The target is an NYN domain-containing protein from Gammaproteobacteria.

Target: MKTAILIDGAYFIKRFRTLFPEHAADAKRAADLAFRCALLHLRERNKEKHINALYRIFFYDCPPLEKKMHNPISKKCIDFAKSNEAVFRHALHHELRRKRKMALRLGRIGPDVTWGFKPGITERLLKREITIEQLTEDNLIPNFRQKGVDMRIGLDITSIALKETLNKSYAWDKISAACHFR

Starting binder: GRVRFRIDRDEDPEGPVDTLTVEFEDGFRDTVRLNEPGNPEDFGFEPLSPENERRLRRIVRDWRRRQ

Folding the sequences together gives this model.
């Protein structure tokens, strides 16, 4: 019997950064932990942790924003491809694809990328705690949608389950935001 | 739809790591590691058209002949 393990990448990264804030940018450590967490989950399904009982680990994520944009307040050009988050995400995906039996499932950034307020700024403006004239470039972030991550997890669960039924050689497991190491 | 296939090689002290990427027309990308002991025979991609499946098998066959 073989097991497929599906990891919701965004939830995993959020949990990783919550548990290890001092390593929030450490892509290699995040990738290593994702792999080890999958192997621990496999052990809970089988009496022994054994790579041969593993069909595949699927890590679902999205490429980072890489657009060049001009901040509407400061007029500065910002190349998000060089941002800390882009560097982290690319390094993470690079490390993940090197892991044994790891498969990467990447969605995409939606075409409508706009500027928006950081959390709390709208409320502060409405409460008159700040004025429009007091806004700075640091009050803004890009808004965009990530396409194809959640739906692909659901479609793959169904597809893998159908293959497992026909072949009778695989068990399916899902890991969503739940990978913990103490 | 039409997909693009690419095999990339990363050097590693324990030997090269080859990966196969399938980029779909809508921009989604699936990547899987090749050339490791015990790897499944199927690559676990979402269902491909018969034409794209034949293309995938040809690309992998050609890659294996170069090893």
């Amino acid at each position: 019997m073989k097991t497929a393990i599906l990891i919701d990448g965004a939830y995993f990264i959020k949990r990783f950064r919550t548990l290890f804030p001092e390593h929030a940018a450490d892509a290699k450590r995040a990738a290593d932990l994702a792999f080890r967490c999958a192997l621990l989950h496999l052990r809970e399904r089988n009496k022994e942790k054994h790579i041969n009982a593993l069909y595949r680990i699927f890590f679902y994520d999205c490429p980072p924003l890489e657009k060049k944009m001009h901040n509407p307040i400061s007029k500065k050009c910002i190349d998000f491809a060089k941002s800390n988050e882009a560097v982290f995400r690319h390094a993470l995906h690079h490390e993940l694809r090197r892991k044994r039996k790891m498969a990467l499932r990447l969605g995409r950034i939606g075409p409508d990328v706009t500027w928006g307020f950081k959390p709390g700024i709208t409320e502060r403006l409405l409460k008159r705690e700040i004025t429009i004239e007091q806004l700075t470039e640091d009050n803004l972030i890009p808004n965009f949608r990530q396409k194809g991550v959640d739906m692909r997890i659901g479609l793959d669960i169904t597809s893998i389950a159908l293959k497992e039924t026909l072949n009778k050689s695989y068990a399916w497991d899902k890991i969503s935001a739940a990978c913990h190491f103490r | 739809g039409r997909v693009r296939f690419r095999i990339d090689r990363d050097e590693d002290p324990e030997g090269p790591v080859d990966t196969l990427t399938v980029e779909f027309e809508d921009g989604f990308r699936d990547t899987v590691r090749l050339n490791e002991p015990g790897n499944p025979e199927d690559f676990g991609f979402e269902p491909l058209s018969p034409e794209n499946e034949r293309r995938l098998r040809r690309i992998v066959r050609d890659w294996r002949r170069r090893q």

Every structure and every verdict on binding below is computed, resting on a model's own confidence in the interface; nothing here has been measured.

## Step 1: P13A, V32S, N35D

I would like to ask, if you don't mind, whether P13A, V32S and N35D together are bad news for the binding of the binder. The template, meaning the best design so far, is the starting binder.

Prediction: Yes, very bad news. The model no longer settles on a definite way of docking. In the template, the binder's P13 and N35 sit in loops without steady contact to the target, and V32, in the third strand, only grazes the target's M102. Those contacts don't explain so large a loss, and the three substitutions can't be told apart here. The template stays as it was.

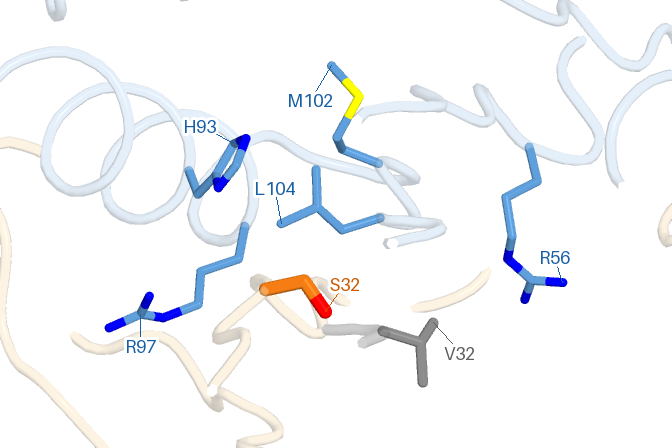
Close-up of V32S laid onto the earlier design's pose, near the target's R97, M102 and L104; the old side chain is gray, the new one orange and the target's residues blue. Dashes in these pictures mark polar contacts in a single prediction; a bond that most other predictions lack is treated as absent in the text.

## Step 2: F28W, R33E, E46Q

Does the combination of F28W, R33E and E46Q weaken or strengthen binding to the target?

Prediction: It weakens it severely, again with no dependable docked arrangement. In the template, the binder's F28 (third strand) lies against the target's G107, R108, K147 and G148. R33, in the same strand, hydrogen-bonds through its side chain to the backbone of R98, and E46, in a loop, forms a salt bridge with R152. Glutamine is uncharged, so E46Q must give up that salt bridge, but its share of the loss is unknown. The template is unchanged.

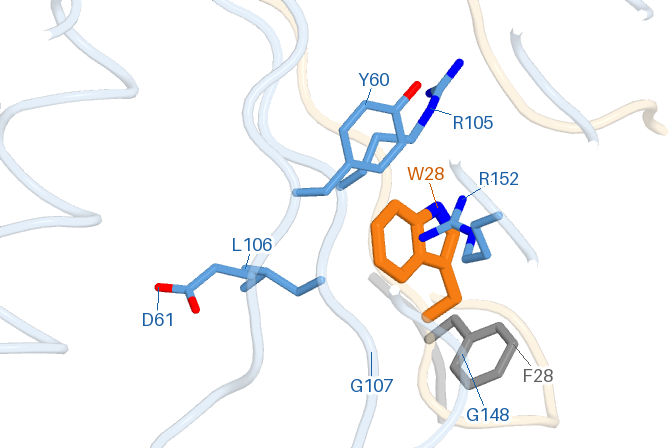
Close-up of F28W laid onto the earlier design's pose, near the target's Y60, R105, L106 and G148.

## Step 3: D10E, D30E, V32G

Pick the right word for the binding of the variant with D10E, D30E and V32G: stronger or weaker?

Prediction: Weaker. D10, in the binder's first strand, has a salt bridge with the target's R98; E10 pairs with R97 instead and hydrogen-bonds to H94. D30, in the third strand, bridges R105 and R152, while E30 keeps only R105 and also rests on A103. G32 makes only slight contact, as V32 did. Elsewhere, E36 loses its hydrogen bond to the backbone of K101, and D42 loses its bond to Y55. Glycine has no side chain and tends to loosen a strand, which may contribute, but the substitutions aren't separated. The template stays.

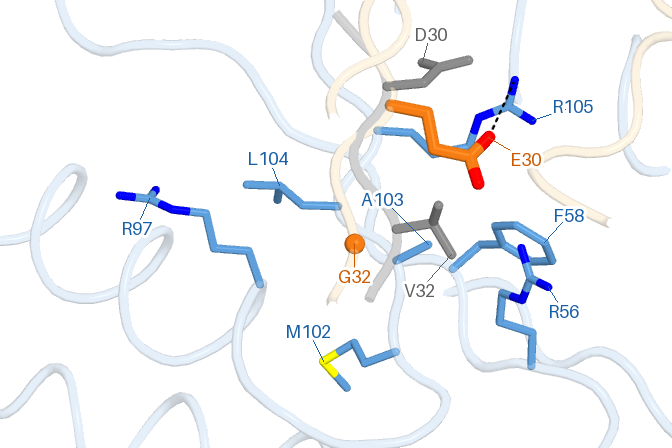
Close-up of D30E and V32G, near the target's R97, M102, A103 and R105.

## Step 4: P47T

We would like to know, if possible, whether the P47T variant should be considered a downgrade from the template, still the starting binder.

Prediction: Yes, a downgrade. P47 sits in a loop with no steady contact. T47 grazes the target's R152, D156 and S159, yet the neighboring E46 loses its salt bridge with R152 and D42 its hydrogen bond to Y55. Proline is more rigid than threonine, so the loop may hold its shape less well. The template is kept.

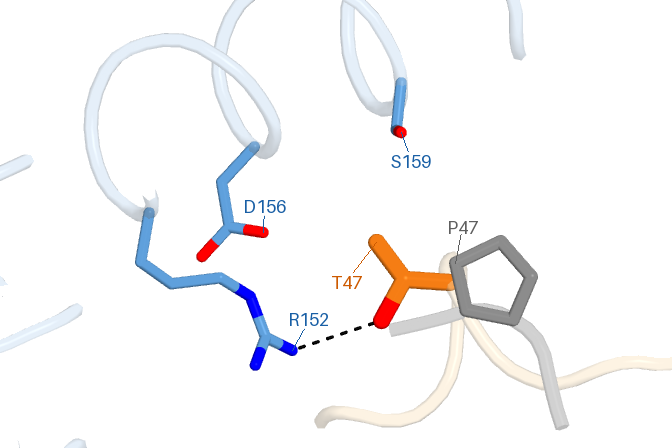
Close-up of P47T, near the target's R152, D156 and S159.

## Step 5: R33E, G44L

I would like to ask, if you don't mind, whether R33E with G44L is bad news for the binding of the binder.

Prediction: Yes, very bad news; the docked pose is lost. In the template, R33's side chain hydrogen-bonds to the backbone of the target's R98, and G44, in a loop, uses its own backbone to bond with R105. R33E reverses a charge and G44L adds bulk where there was none, so either could disturb the fit. Notably, a negative charge at position 33 brings no visible rescue, despite the arginines nearby. The template does not change.

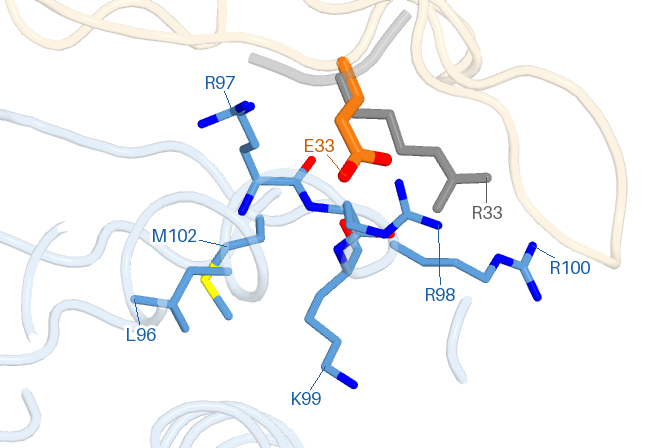
Close-up of R33E laid onto the earlier design's pose, near the target's R97, R98, R100 and M102.

## Step 6: P13A

Does P13A, on its own this time, weaken or strengthen binding to the target?

Prediction: It weakens it drastically, and no reliable pose remains. P13 lies in the loop between the binder's first two strands and has no steady contact with the target, so contacts can't explain the result. A plausible inference is that proline's stiffness holds this loop in shape and alanine doesn't. This substitution alone is enough for a collapse like that of step 1. The template remains the starting binder.

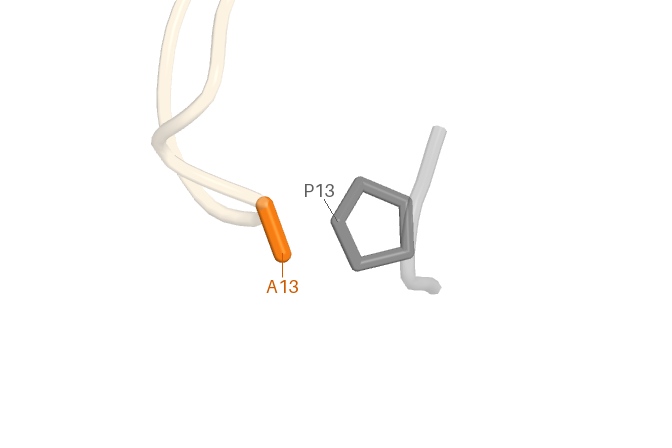
Close-up of P13A laid onto the earlier design's pose, where no target residue is close enough to be drawn.

## Step 7: D10E, E36D, P37L

Pick the right word for the binding of the variant with D10E, E36D and P37L: stronger or weaker?

Prediction: Stronger. E10 trades the salt bridge with the target's R98 for one with R97, plus a hydrogen bond to H94. In the loop after the third strand, D36 keeps E36's side-chain bond to the backbone of K101, though it no longer rests on R100. L37 lightly touches R56, where P37 had no steady contact. G15 gains a backbone hydrogen bond to R98, and R33 now lies against R100. E10's longer reach may help, but the three share the credit. All are carried into the new template.

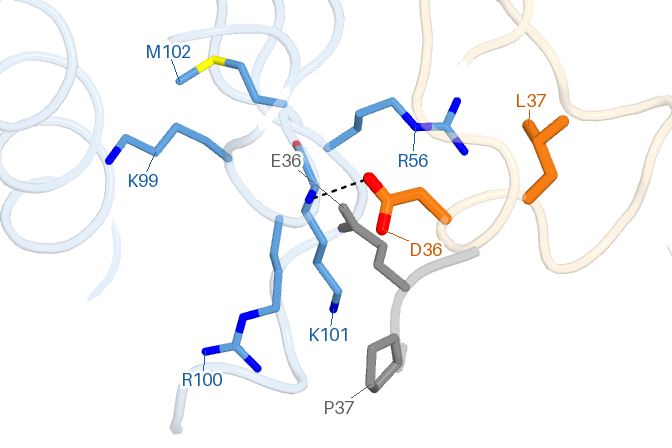
Close-up of E36D and P37L, with the old binder laid onto the new pose, near the target's R56, R100, K101 and M102.

## Step 8: R33L

We would like to know, if possible, whether the R33L variant should be considered a downgrade from the template.

Prediction: Yes, a steep downgrade. R33 hydrogen-bonds to the backbone of the target's R98 and lies along R100. L33 only rests against R98, and E10 loses its packing on R97. Leucine's side chain can't hydrogen-bond, which probably matters here, since this substitution stands alone. The template from step 7 stays.

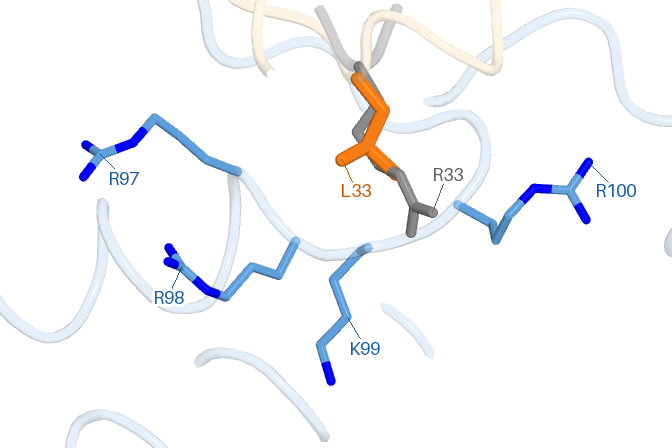
Close-up of R33L, near the target's R97, R98, K99 and R100.

## Step 9: F28I, D42L

I would like to ask, if you don't mind, whether F28I with D42L is bad news for the binding of the binder.

Prediction: Yes, it's bad news. The template's F28 covers the target's R105, L106, G107, G148 and R152; I28 keeps only G148. In its loop, D42 makes backbone hydrogen bonds to Y55 and R56, while L42 just brushes both. Isoleucine is smaller than phenylalanine and lacks its flat ring, which fits the lost coverage, though D42L may also contribute. The template is retained.

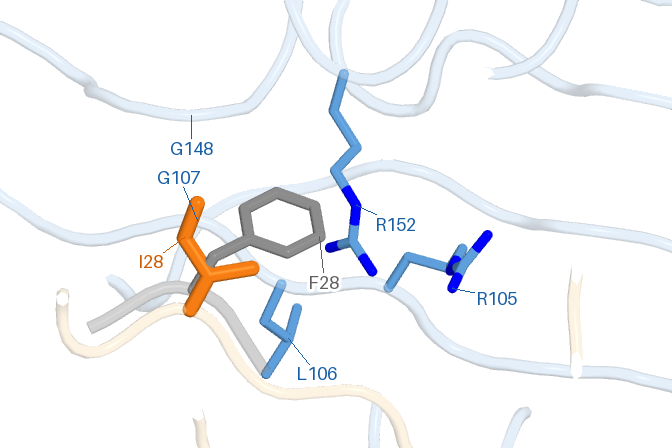
Close-up of F28I, near the target's R105, L106, G107, G148 and R152.

## Step 10: E14D

Does E14D weaken or strengthen binding to the target?

Prediction: Neither; it's steady. E14, in the loop between the first two strands, merely grazes the target's R98, and the shorter D14 has no steady contact. The charge is the same and there was little contact to lose. The template is not replaced, so E14 stays.

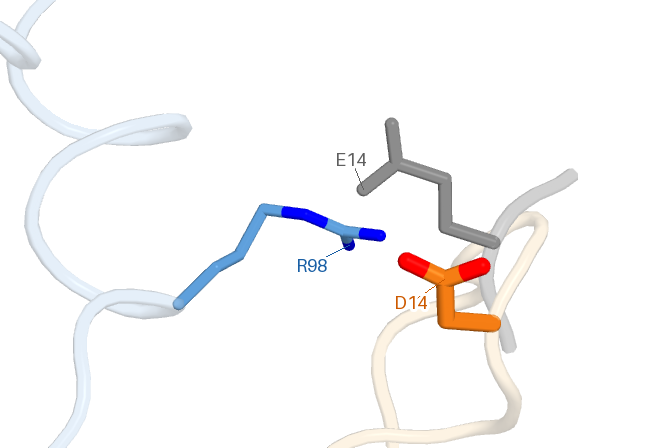
Close-up of E14D, near the target's R98.

## Step 11: F24W, V32I, F45Y

Pick the right word for the binding of the variant with F24W, V32I and F45Y: stronger or weaker?

Prediction: Weaker. W24, in the second strand, touches the target's R152 as slightly as F24 did. I32 still packs against A103 but leaves R56. In a loop, Y45 keeps the neighborhood of Y55, F58, D156 and I160 and adds K163, but the backbone hydrogen bond to S159 goes. E14 even gains a salt bridge with R98. The contacts don't settle the matter; since all three new side chains are larger, crowding is possible. The template holds.

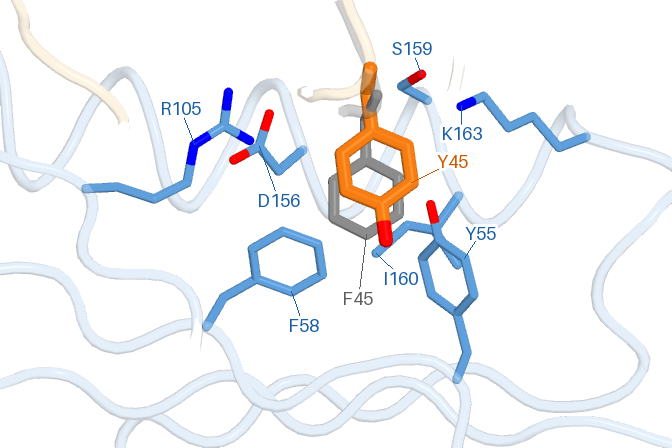
Close-up of F45Y, near the target's Y55, F58, D156, I160 and K163.

## Step 12: D30G, V32A

We would like to know, if possible, whether the variant with D30G and V32A should be considered a downgrade from the template.

Prediction: Yes, a severe one, with no trustworthy pose. In the template, D30 has a salt bridge with the target's R105, and V32 packs against R56 and A103. Glycine has no side chain to form a salt bridge, and alanine offers less surface than valine. Either loss could matter, and the pair leaves them unseparated. The template from step 7 continues.

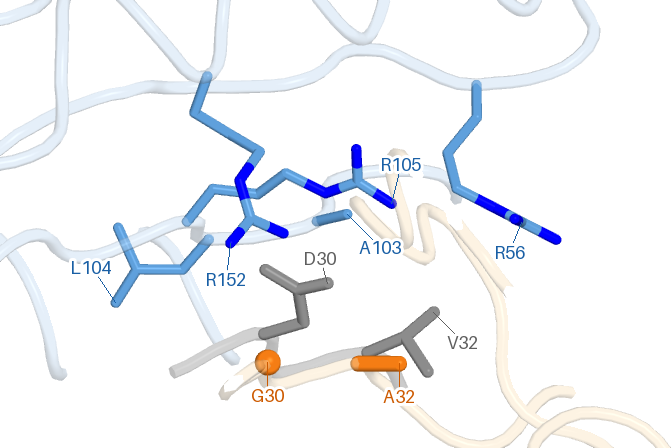
Close-up of D30G and V32A laid onto the earlier design's pose, near the target's R56, A103, R105 and R152.

## Step 13: N35D

I would like to ask, if you don't mind, whether N35D, now alone, is bad news for the binding of the binder.

Prediction: No, it's good news. N35 has no steady contact in the template. D35 forms a salt bridge with the target's R100, and its backbone hydrogen-bonds there too. A negative charge beside a positive arginine is a likely reason for the gain. D12 also picks up a hydrogen bond to H94, while V32 lets go of R56. D35 joins the template.

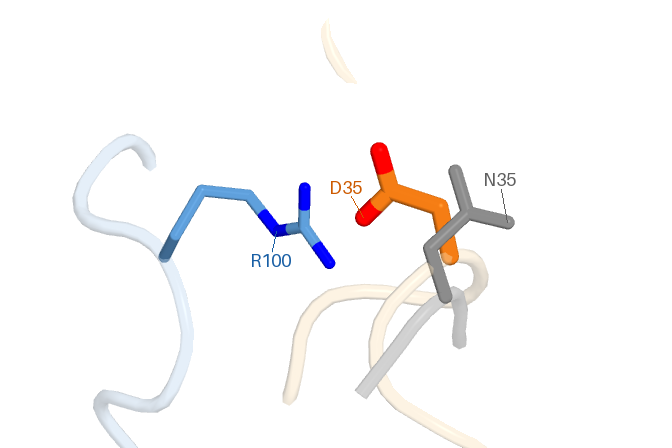
Close-up of N35D, near the target's R100.

## Step 14: I7V, D30Q

Does I7V with D30Q weaken or strengthen binding to the target?

Prediction: It strengthens it. Position 7, in the first strand, has no steady contact before or after. D30's salt bridge with the target's R105 gives way to a hydrogen bond from Q30, which also packs on A103. Glutamine's extra length may make up for its missing charge, but I7V can't be ruled out as a contributor. Both substitutions enter the template.

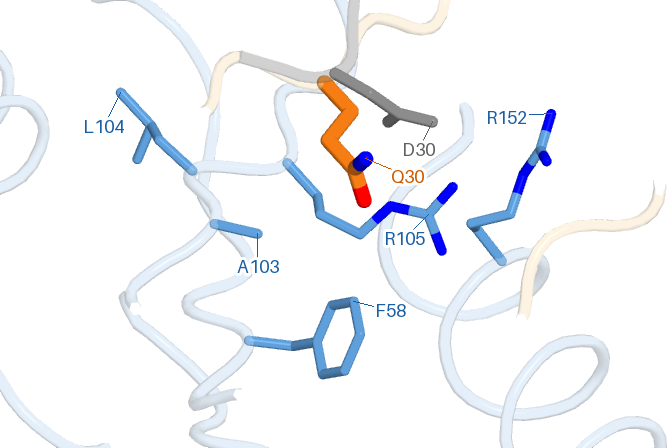
Close-up of D30Q, near the target's F58, A103, L104 and R105.

## Step 15: F45Y, E46V

Pick the right word for the binding of the variant with F45Y and E46V: stronger or weaker?

Prediction: Neither; about equal. Y45 still packs on the target's Y55, F58 and I160, but the backbone hydrogen bonds to Y55 and K163 disappear. E46 has salt bridges with R105 and R152, which uncharged valine can't form. Why these losses cost so little is not clear from the contacts. The template keeps F45 and E46.

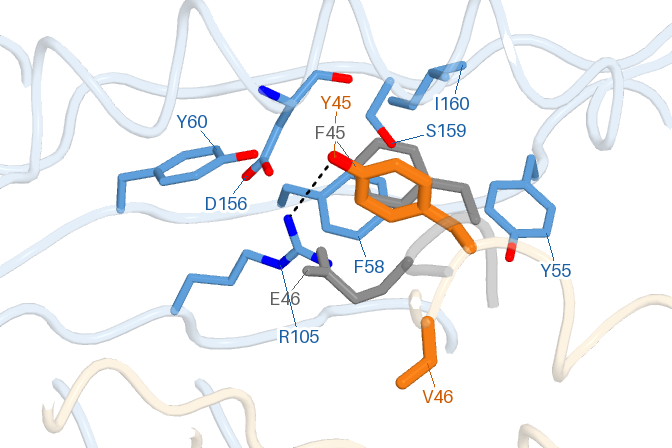
Close-up of F45Y and E46V, near the target's Y55, F58, R105 and I160.

## What the target wants

The best design overall is the template from step 14, which carries D10E, E36D, P37L, N35D, I7V and D30Q. It is predicted to bind far better than the starting binder.

Final binder: GRVRFRVDREEDPEGPVDTLTVEFEDGFRQTVRLDDLGNPEDFGFEPLSPENERRLRRIVRDWRRRQ

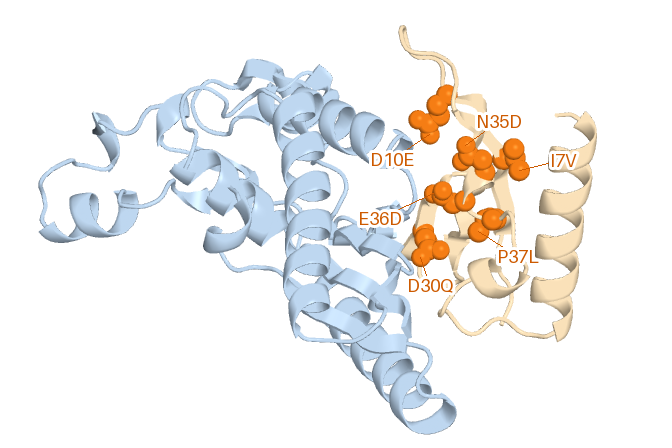
The whole final complex, with the target pale blue, the binder pale orange and the side chains that differ from the start shown as orange spheres.

The predictions favor a binder that meets this target's arginine-rich stretch, R97 to K101, with acids at its edges. D35 is the clearest case, gaining on its own by pairing with R100. E10, D12 and D36 also face this stretch, although E10 appears in both a weaker and a stronger combination, and D12 was never varied.

Acids are not wanted everywhere. Position 33 calls for arginine, whose side chain reaches the backbone of R98: leucine alone is predicted to be very costly, and glutamate appears only in combinations that fail.

Along the third strand, position 28 seems to want phenylalanine's broad, flat surface against R105 to G107 and G148, though both replacements came with other substitutions. Position 30 suits a polar side chain that can reach R105. Glutamine is in the best design, while glutamate and glycine each appear in weaker combinations. Valine at 32 is the cautious choice, since every combination that changes it loses.

The loop prolines P13 and P47 are best left alone, even though neither touches the target steadily. By contrast, E14 tolerates aspartate, and the salt bridges of E46 may be less essential than they look.